Researcher: The target is DUF47 domain-containing protein: MKLSLVPRERRFYDLFKQQGQLVSETLTELSKSLLEGRSRHPRLRDLEHRCDDVTHEIYELVNRTFVAPMESEDILLLASTVDDVVDLAEEVGDKMELYRVTEVTEPAKAFGECLAEAGIELARALEDLESFNELEARRLEIHRLENEGDRISREALGAMFEGNGLSAAHLIKWKDLYDLLEETMDTCEHVANVLETISIKNA

The starting antibody Fv, numbered sequentially along each chain, is: VH: QVQLVQSGAEVKKPGASVKVSCKAFGYTFIFYDIHWVRQAPGQGLEWVGWIYPDDGVTNYAQKFQGRVTMTRDTSISTAYMELSRLRSDDTAVYYCARFSEFPVAVGGFAYWGQGTMVTVSS VL: DIQMTQSPSSVSASVGDRVTIACRASQSNIYYFNWYQQRPGKAPQLLIYALSSLHSGVPSRFSGSGSGTDFTLTINSLQPEDFATYYCQQIYRLIATFGGGTKLEIK

Here is the predicted structure of the unmutated complex.
């Protein structure tokens, strides 16, 4: 059992702030990786491990806390959904390394930039979890970024099937990578929706 | 504590080269880019480039292409910037810098070396 | 490359004044827009990142804002320790660009 130096309700907020920091750091590292055409997978794996540690600390705190700042079910869902963003981003890096990606498409670079921006909004939302400050504006921006990412990937995938002479292996590789980028962004939006639900319950 | 410690001041003649070092402490060196920024006396900040210490990949400002070389030695957590064919207008303080962990990314240079004065005079 | 125009190049103000420093960028980027403070003889210090977020330990009298290509740093209730040069910065696709700087002199 780990004893905290701060009140237990403040510890939940500190841990979620740390999760938000790790999400934003990971999505930005992913964006750098895409811009460079290089994996950065060792850094992404380190971030994934650190986020996993924070997530498990949240789970442990829930199990030993009688009075939490919000419903335990909501704490667990938020923590696991945030952790999923980092897991998916690390998986993109893993796939880039596995597939020996050295030239990244312009749409994938633009998608990575949208992800990094969503990570910033999530980090700010999680930092302000106690107050829900500007949460609706942040949720709307994350939704806009999800729409932009969807548009980018749909246009890129459509262009790939216009008979550009690309190999089947190239098509499969980039279809897989775009799907994973989309899933990462969808999960960012899911975090925002979980936060909105929590804010309504605790208003 | 993240800390960047640079090599001492240098005086060089035009046409020579200079190599400035930046030793990193308090974090995993290979996980973060090292950026170089210079400042001529009485002038503003000018970005020179970055190196990613893990694999040594670099990106240089167009102005410095062909004259700057950035390297690193991961065994001693040290980055280097070498500027060749020095001119008098290369006289400046040269800083190494690293981005913040949070908030994210290109969240600005949170950590700076103390600076290395390079004076180019005949 | 991004072009950054920072104005004014210098300003004199009294303790307690409100000061506004402006930057105009050739490209919009609200997520990678930063401000630095540099005191004479010292390395720059990060002041504001990601448009409006205060770096750790920065007093709340500092604020950043902007939209489109126009960005501002505001110092409310100027203090003697705010004597410094201020730089804006934008980062785009891993390339950093600084503004020309604004020297703030306190009367």
């Amino acid at each position: 059992m780990k004893l905290s130096l701060v009140p237990r309700e403040r510890r939940f907020y500190d841990l979620f702030k740390q999760q938000g920091q790790l999400v934003s750091e990971t999505l930005t590292e992913l964006s750098k990786s895409l811009l460079e055409g290089r994996s950065r997978h060792p850094r992404l794996r380190d971030l994934e491990h650190r986020c996993d540690d924070v997530t498990h600390e949240i789970y442990e705190l829930v199990n030993r806390t009688f009075v939490a700042p919000m419903e335990s079910e909501d704490i667990l869902l938020l923590a696991s959904t945030v952790d999923d963003v980092v897991d998916l981003a690390e998986e993109v890096g893993d796939k880039m390394e596995l597939y020996r990606v050295t030239e990244v498409t312009e749409p994938a670079k633009a998608f990575g930039e949208c992800l990094a921006e969503a990570g910033i909004e999530l980090a700010r939302a999680l930092e302000d979890l106690e107050s829900f400050n500007e949460l609706e504006a942040r949720r709307l921006e994350i939704h806009r970024l999800e729409n932009e990412g969807d548009r980018i990937s749909r246009e890129a995938l459509g262009a790939m099937f216009e008979g550009n002479g690309l190999s089947a292996a190239h098509l499969i590789k980039w279809k897989d990578l775009y799907d994973l980028l989309e899933e990462t962004m969808d999960t960012c939006e899911h975090v925002a929706n979980v936060l909105e639900t929590i804010s309504i319950k605790n208003a | 504590q993240v800390q960047l410690v640079q090599s001492g001041a240098e005086v060089k003649k035009p046409g020579a080269s200079v190599k400035v070092s930046c030793k990193a402490f308090g974090y995993t060196f290979i996980f973060y880019d090292i950026h170089w920024v210079r400042q001529a006396p009485g002038q503003g900040l000018e970005w020179v480039g970055w190196i990613y210490p893990d694999d040594g990949v670099t990106n240089y400002a167009q102005k410095f292409q062909g004259r700057v070389t950035m390297t690193r030695d991961t065994s001693i957590s040290t980055a280097y910037m070498e500027l060749s064919r020095l001119r008098s207008d290369d006289t400046a303080v040269y800083y190494c810098a690293r981005f913040s962990e949070f908030p994210v990314a290109v969240g600005g240079f949170a950590y700076w070396g103390q600076g290395t004065m390079v004076t180019v005079s005949s | 490359d991004i072009q950054m125009t920072q104005s004014p190049s210098s300003v004199s103000a009294s303790v307690g004044d409100r000061v506004t420093i402006a930057c105009r960028a050739s490209q919009s980027n609200i997520y990678y827009f930063n401000w630095y403070q540099q005191r004479p003889g010292k390395a720059p210090q990060l002041l504001i990142y990601a448009l409006s977020s205060l770096h750790s330990g920065v007093p709340s009298r500092f604020s950043g804002s902007g939209s489109g290509t126009d960005f501002t740093l505001t110092i409310n209730s100027l203090q003697p320790e705010d004597f410094a040069t201020y730089y804006c910065q934008q980062i785009y696709r891993l390339i950093a660009t600084f503004g020309g700087g604004t020297k703030l002199e306190i009367k």

Modeller: Every structure and binding outcome here comes from prediction, and none has been measured.

Researcher: The first trial is light R93Y, in CDR-L3. How does it fare?

Modeller: Predicted affinity falls sharply. The arginine rests against target L35 and forms salt bridges with target E106 and E113. With tyrosine, the binder cannot be placed reliably on the target. A neutral ring cannot pair with those carboxylates as arginine does, which probably explains the loss.

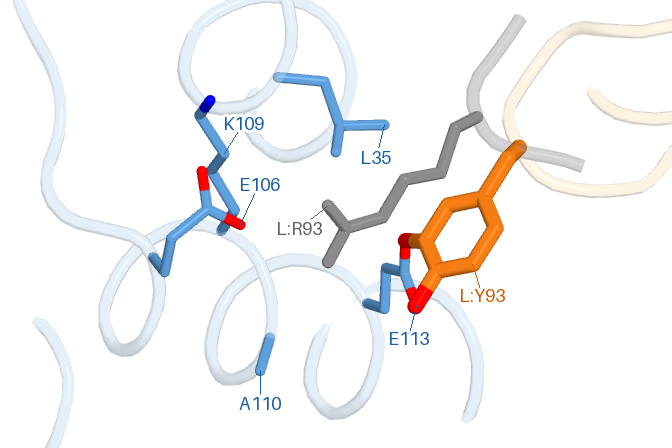
Light R93Y is shown near target L35, E106 and E113, with the old side chain gray, the new one orange and target residues blue. These views use one predicted model apiece and draw its polar contacts as dashes; the text follows the consensus of the predictions, so the two can differ.

Researcher: What about heavy Y32H, in CDR-H1?

Modeller: It is predicted to bind much more tightly and becomes the best design so far. Tyrosine hydrogen-bonds to target E25 and R43 and lies against the latter, whereas histidine only grazes both. Meanwhile, heavy A105 gains a backbone hydrogen bond to target T28. The smaller ring may let neighbouring loops settle better, though the local contacts alone don't explain the gain.

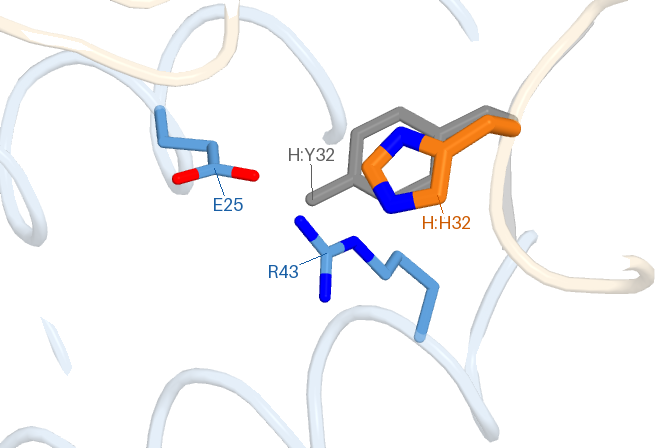
Heavy Y32H is shown beside target E25 and R43.

Researcher: With that carried forward, what does heavy E101D do in CDR-H3?

Modeller: Predicted affinity is about the same, so glutamate stays. It only brushes target E25, and the shorter aspartate puts its negative charge near that same acid. Neither appears to offer much there.

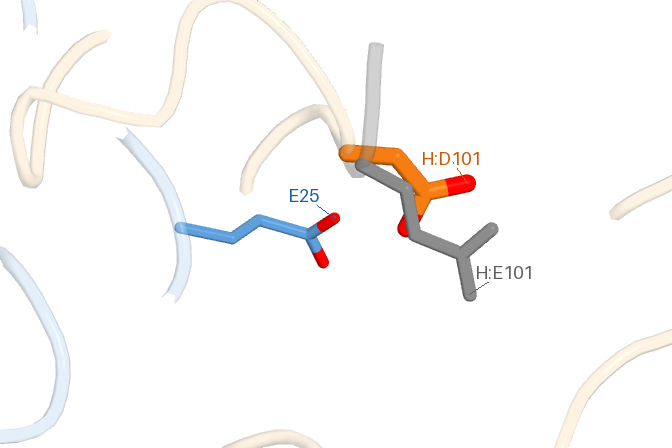
Heavy E101D is shown next to target E25.

Researcher: And heavy Y52E, in CDR-H2?

Modeller: This variant is predicted to bind more weakly. Tyrosine leans on target R40. Glutamate lies against target K32 and forms salt bridges with target K32, R38 and R40, but also approaches the acidic target E36. Elsewhere, heavy D33 loses its bridge to target R40, heavy W50 its packing against target E36, and heavy A105 its bond to target T28. The new bridges seem not to repay what they disturb.

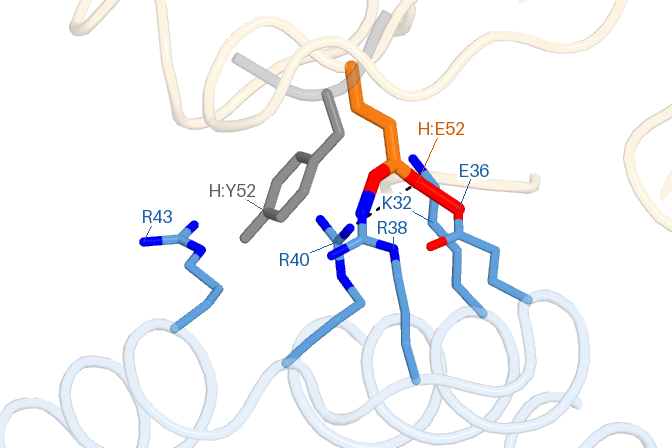
Heavy Y52E is shown among target K32, E36, R38 and R40.

Researcher: How does light Y92N, in CDR-L3, compare?

Modeller: Predicted affinity falls. Tyrosine makes only glancing contact with target E113, and asparagine makes no lasting contact. So small a difference hardly explains the result, although the ring might help support the loop that carries light R93.

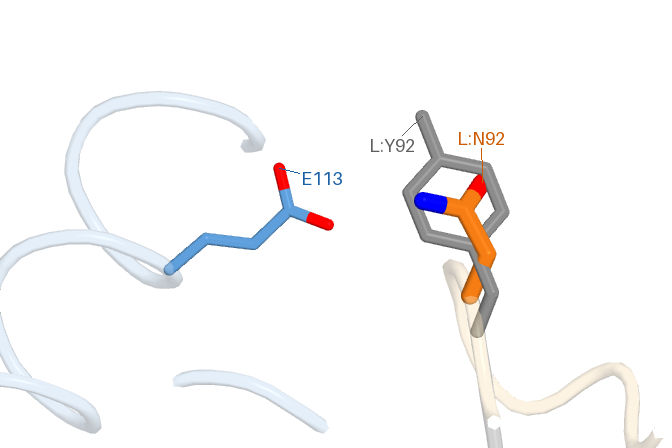
Light Y92N is shown near target E113.

Researcher: The next trial combines heavy F31H/F102Y with light Y31F, across CDR-H1, CDR-H3 and CDR-L1. What happens?

Modeller: The combination is predicted to bind far more weakly, with no dependable binding arrangement. Beforehand, heavy F31 sits against target R43 and D46, and heavy F102 against target Q21. Light Y31 covers target E117, I120 and E121 and hydrogen-bonds to target E121 and E141. Removing its hydroxyl is a plausible cost, but the trial cannot separate the replacements.

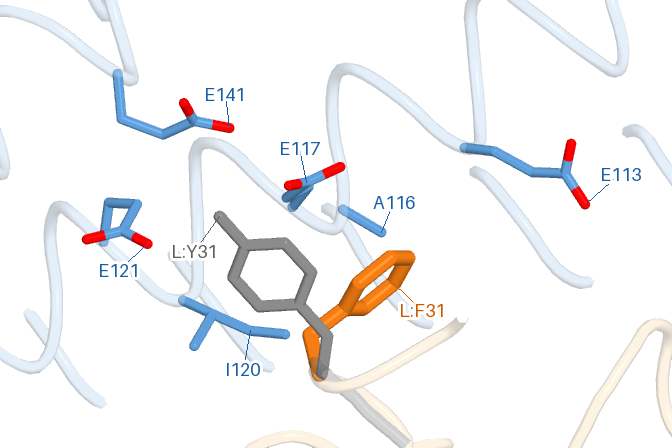
Light Y31F is shown with target E117, I120, E121 and E141.

Researcher: What about heavy F102R/A105F with light R93N, in the two CDR3 loops?

Modeller: Predicted affinity drops steeply, and the binder's position becomes uncertain. Heavy A105 normally fits against target E25, where phenylalanine may be too bulky. Arginine replaces the ring beside target Q21, and asparagine at light 93 cannot form the bridges to target E106 and E113. That charge loss echoes light R93Y, but any of these could contribute.

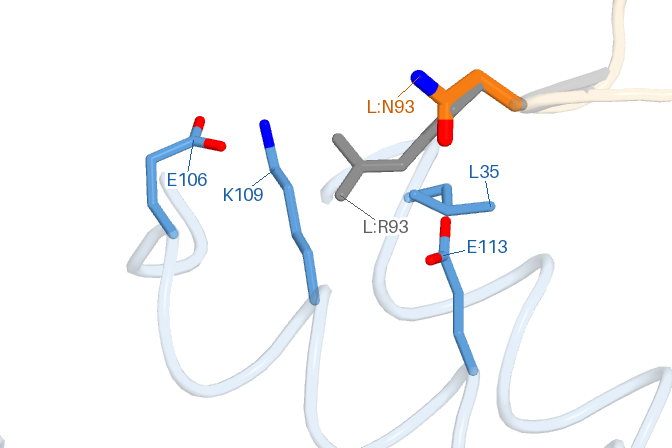
Light R93N is shown near target L35, E106, K109 and E113.

Researcher: And heavy F102Q together with light A50W/S53E in CDR-L2?

Modeller: Binding is predicted to be much weaker, and no trustworthy complex emerges. In the best design so far, light A50 makes a backbone hydrogen bond to target R124, and light S53 also bonds to it. Glutamate might suit an arginine, but target E117 and E127 are nearby, and tryptophan needs far more room than alanine. Repulsion, crowding and losing the heavy F102 ring are all possible causes.

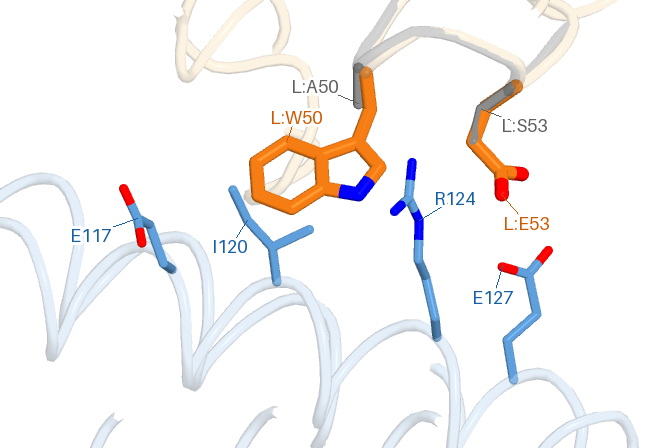
Light A50W/S53E is overlaid on the earlier design's pose, near target E117, I120, R124 and E127.

Researcher: What does heavy F99Y do, in CDR-H3?

Modeller: It leaves predicted affinity essentially unchanged, and phenylalanine is kept. Either ring only skims target K32, so the added hydroxyl apparently finds little to do.

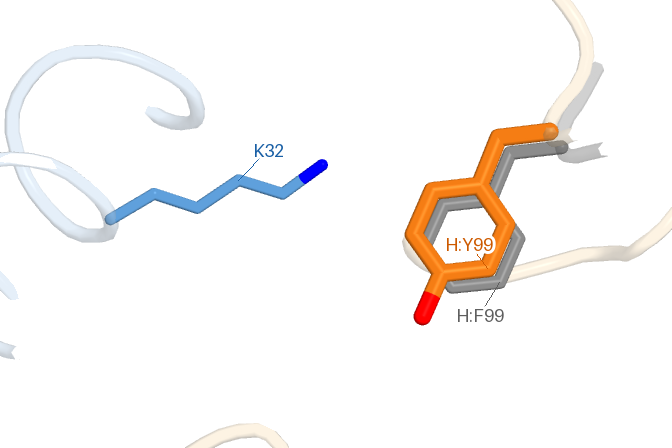
Heavy F99Y is shown beside target K32.

Researcher: How about heavy D33Y, in CDR-H1?

Modeller: Predicted affinity falls a long way. Aspartate bridges target K32 and R40, despite lying near target E36, while the tyrosine variant has no reliable placement. A small acid seems well suited between those basic side chains, and tyrosine both removes the charge and adds bulk.

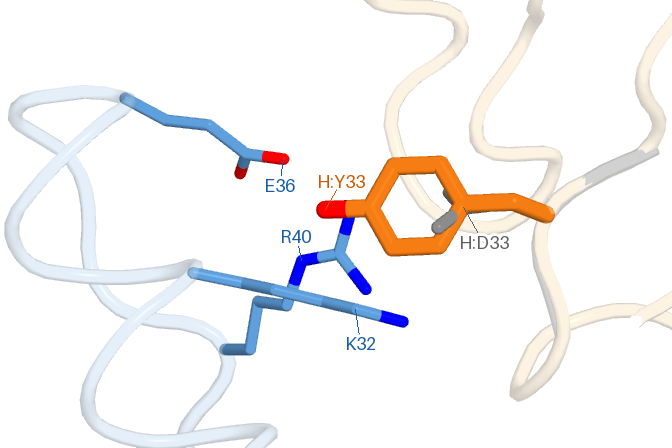
Heavy D33Y is overlaid on the earlier design's pose, with target K32, E36 and R40.

Researcher: What comes of heavy A105I, in CDR-H3?

Modeller: It is predicted to bind more weakly. Alanine tucks against target E25 and makes a backbone hydrogen bond to target T28, whereas isoleucine holds no consistent contact. A branched side chain probably cannot sit as close to this helix.

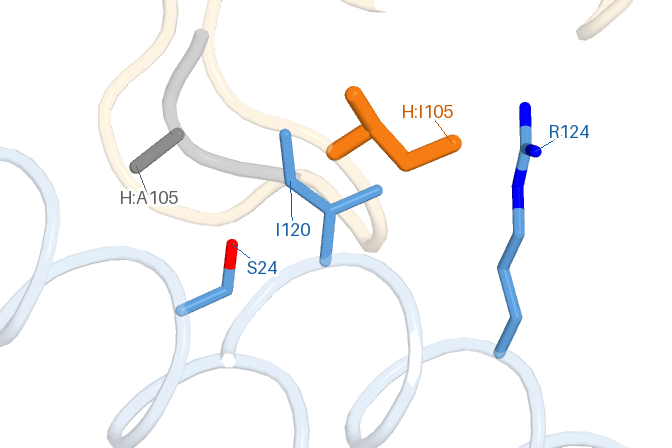
Heavy A105I is shown with the old binder overlaid on the new pose, near target S24, I120 and R124.

Researcher: And heavy V57N, in CDR-H2?

Modeller: Predicted affinity rises substantially, making this the best design so far. Both side chains rest against target R38, while heavy A105 loses its bond to target T28 and heavy V106 its contact with target I120. A polar amide may suit the charged surroundings better than valine, but the contacts don't account for so large a gain.

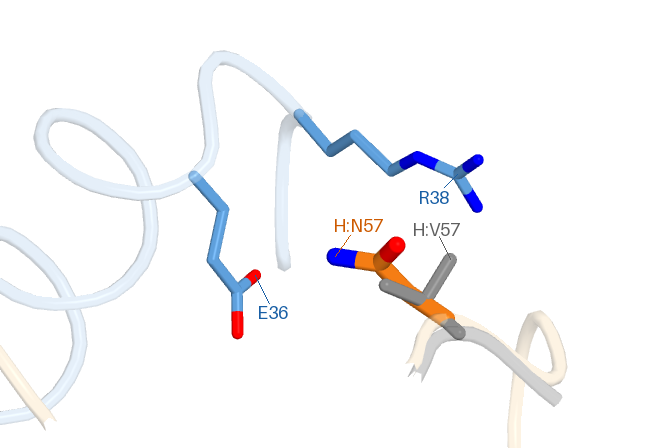
Heavy V57N is shown beside target E36 and R38.

Researcher: Building on heavy Y32H/V57N, what does heavy Y52R/N57E with light R93K do?

Modeller: That variant is predicted to bind far more weakly, and its placement is unresolved. Heavy Y52R puts a positive charge where tyrosine meets target R40, which could be repulsive. Heavy N57E changes the partner of target R38. Lysine at light 93 keeps the charge but may not span target E106 and E113 as arginine's broad tip does. No single replacement can be blamed.

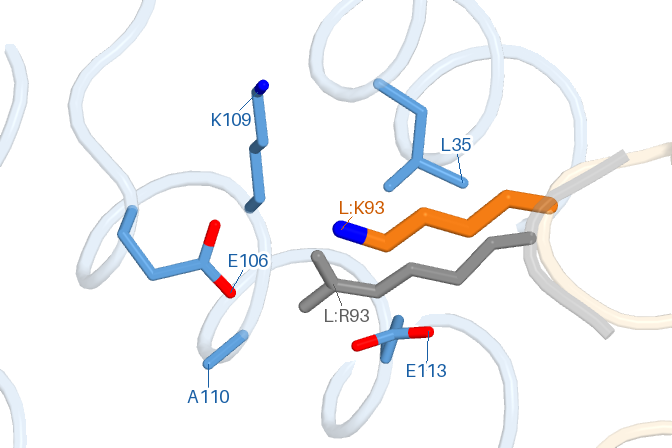
Light R93K is overlaid on the earlier design's pose, near target L35, E106 and E113.

Researcher: What about heavy D55Y/F99Q/F102L, across CDR-H2 and CDR-H3?

Modeller: Predicted affinity holds roughly level, so these are not carried forward. Heavy 55 trades its salt bridge with target R38 for packing there and a hydrogen bond to the backbone of target S39. Heavy Q99 gains a hydrogen bond to target K32. Heavy L102 loses contact with target Q21, which heavy P103 picks up. Heavy N57 leaves target R38 to bond with target E36, which light L94 now also touches. Gains and losses appear to cancel.

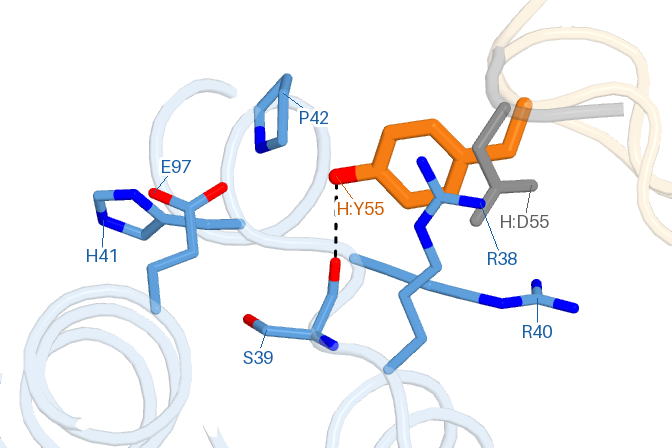
Heavy D55Y is shown with target R38, S39 and R40.

Researcher: And heavy D54E/V106P with light I91D, in CDR-H2, CDR-H3 and CDR-L3?

Modeller: This combination is predicted to bind more tightly and becomes the best design so far. The longer heavy E54 settles against target P42, which aspartate scarcely reaches. Heavy P106 keeps little of valine's contact with target T28, and light 91 has no stable target contact before or after. Elsewhere, heavy N57 gains a hydrogen bond to target R38, heavy E101 meets target E25 and bridges to target R43, and heavy D33 is no longer close to target E36. The benefit may be partly indirect, and no replacement earns the credit alone.

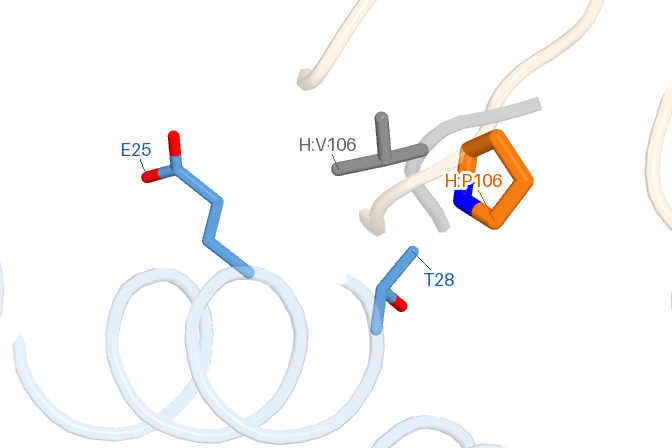
Heavy V106P is shown near target E25 and T28.

Researcher: Which design is best overall?

Modeller: Heavy Y32H/D54E/V57N/V106P with light I91D is predicted to bind far more tightly than the start, with a confidently modelled interface. Its sequence is: VH: QVQLVQSGAEVKKPGASVKVSCKAFGYTFIFHDIHWVRQAPGQGLEWVGWIYPEDGNTNYAQKFQGRVTMTRDTSISTAYMELSRLRSDDTAVYYCARFSEFPVAPGGFAYWGQGTMVTVSS VL: DIQMTQSPSSVSASVGDRVTIACRASQSNIYYFNWYQQRPGKAPQLLIYALSSLHSGVPSRFSGSGSGTDFTLTINSLQPEDFATYYCQQDYRLIATFGGGTKLEIK

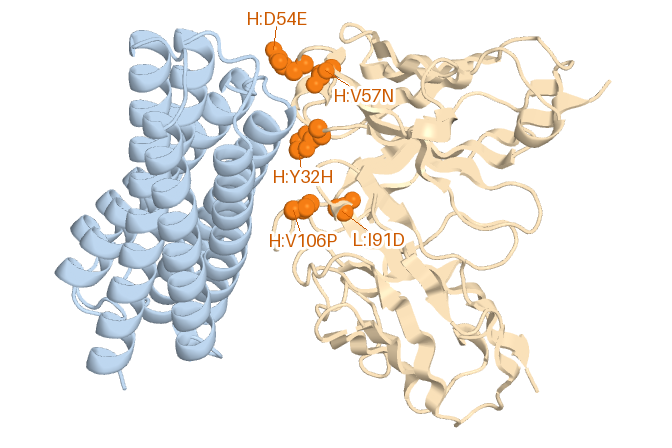
The whole final complex is shown with the target pale blue, the binder pale orange and side chains that differ from the start as orange spheres.

Researcher: What does this target want from a binder?

Modeller: The predictions favor matched charges at two sites: a small acid at heavy 33 for target K32 and R40, and arginine at light 93 for target E106 and E113. Single replacements also favor histidine over tyrosine at heavy 32, asparagine over valine at heavy 57, a small residue at heavy 105, and tyrosine at heavy 52 and light 92.

The modelled interface also uses the ring of heavy F31, the ring and hydroxyl of light Y31, and small residues at light 50 and 53 beside target R124, though these are only varied in combination. The predictions argue against bulk at heavy 33 or 105, removing the charge at light 93, and adding an acid at heavy 52, where extra salt bridges come at the expense of existing contacts.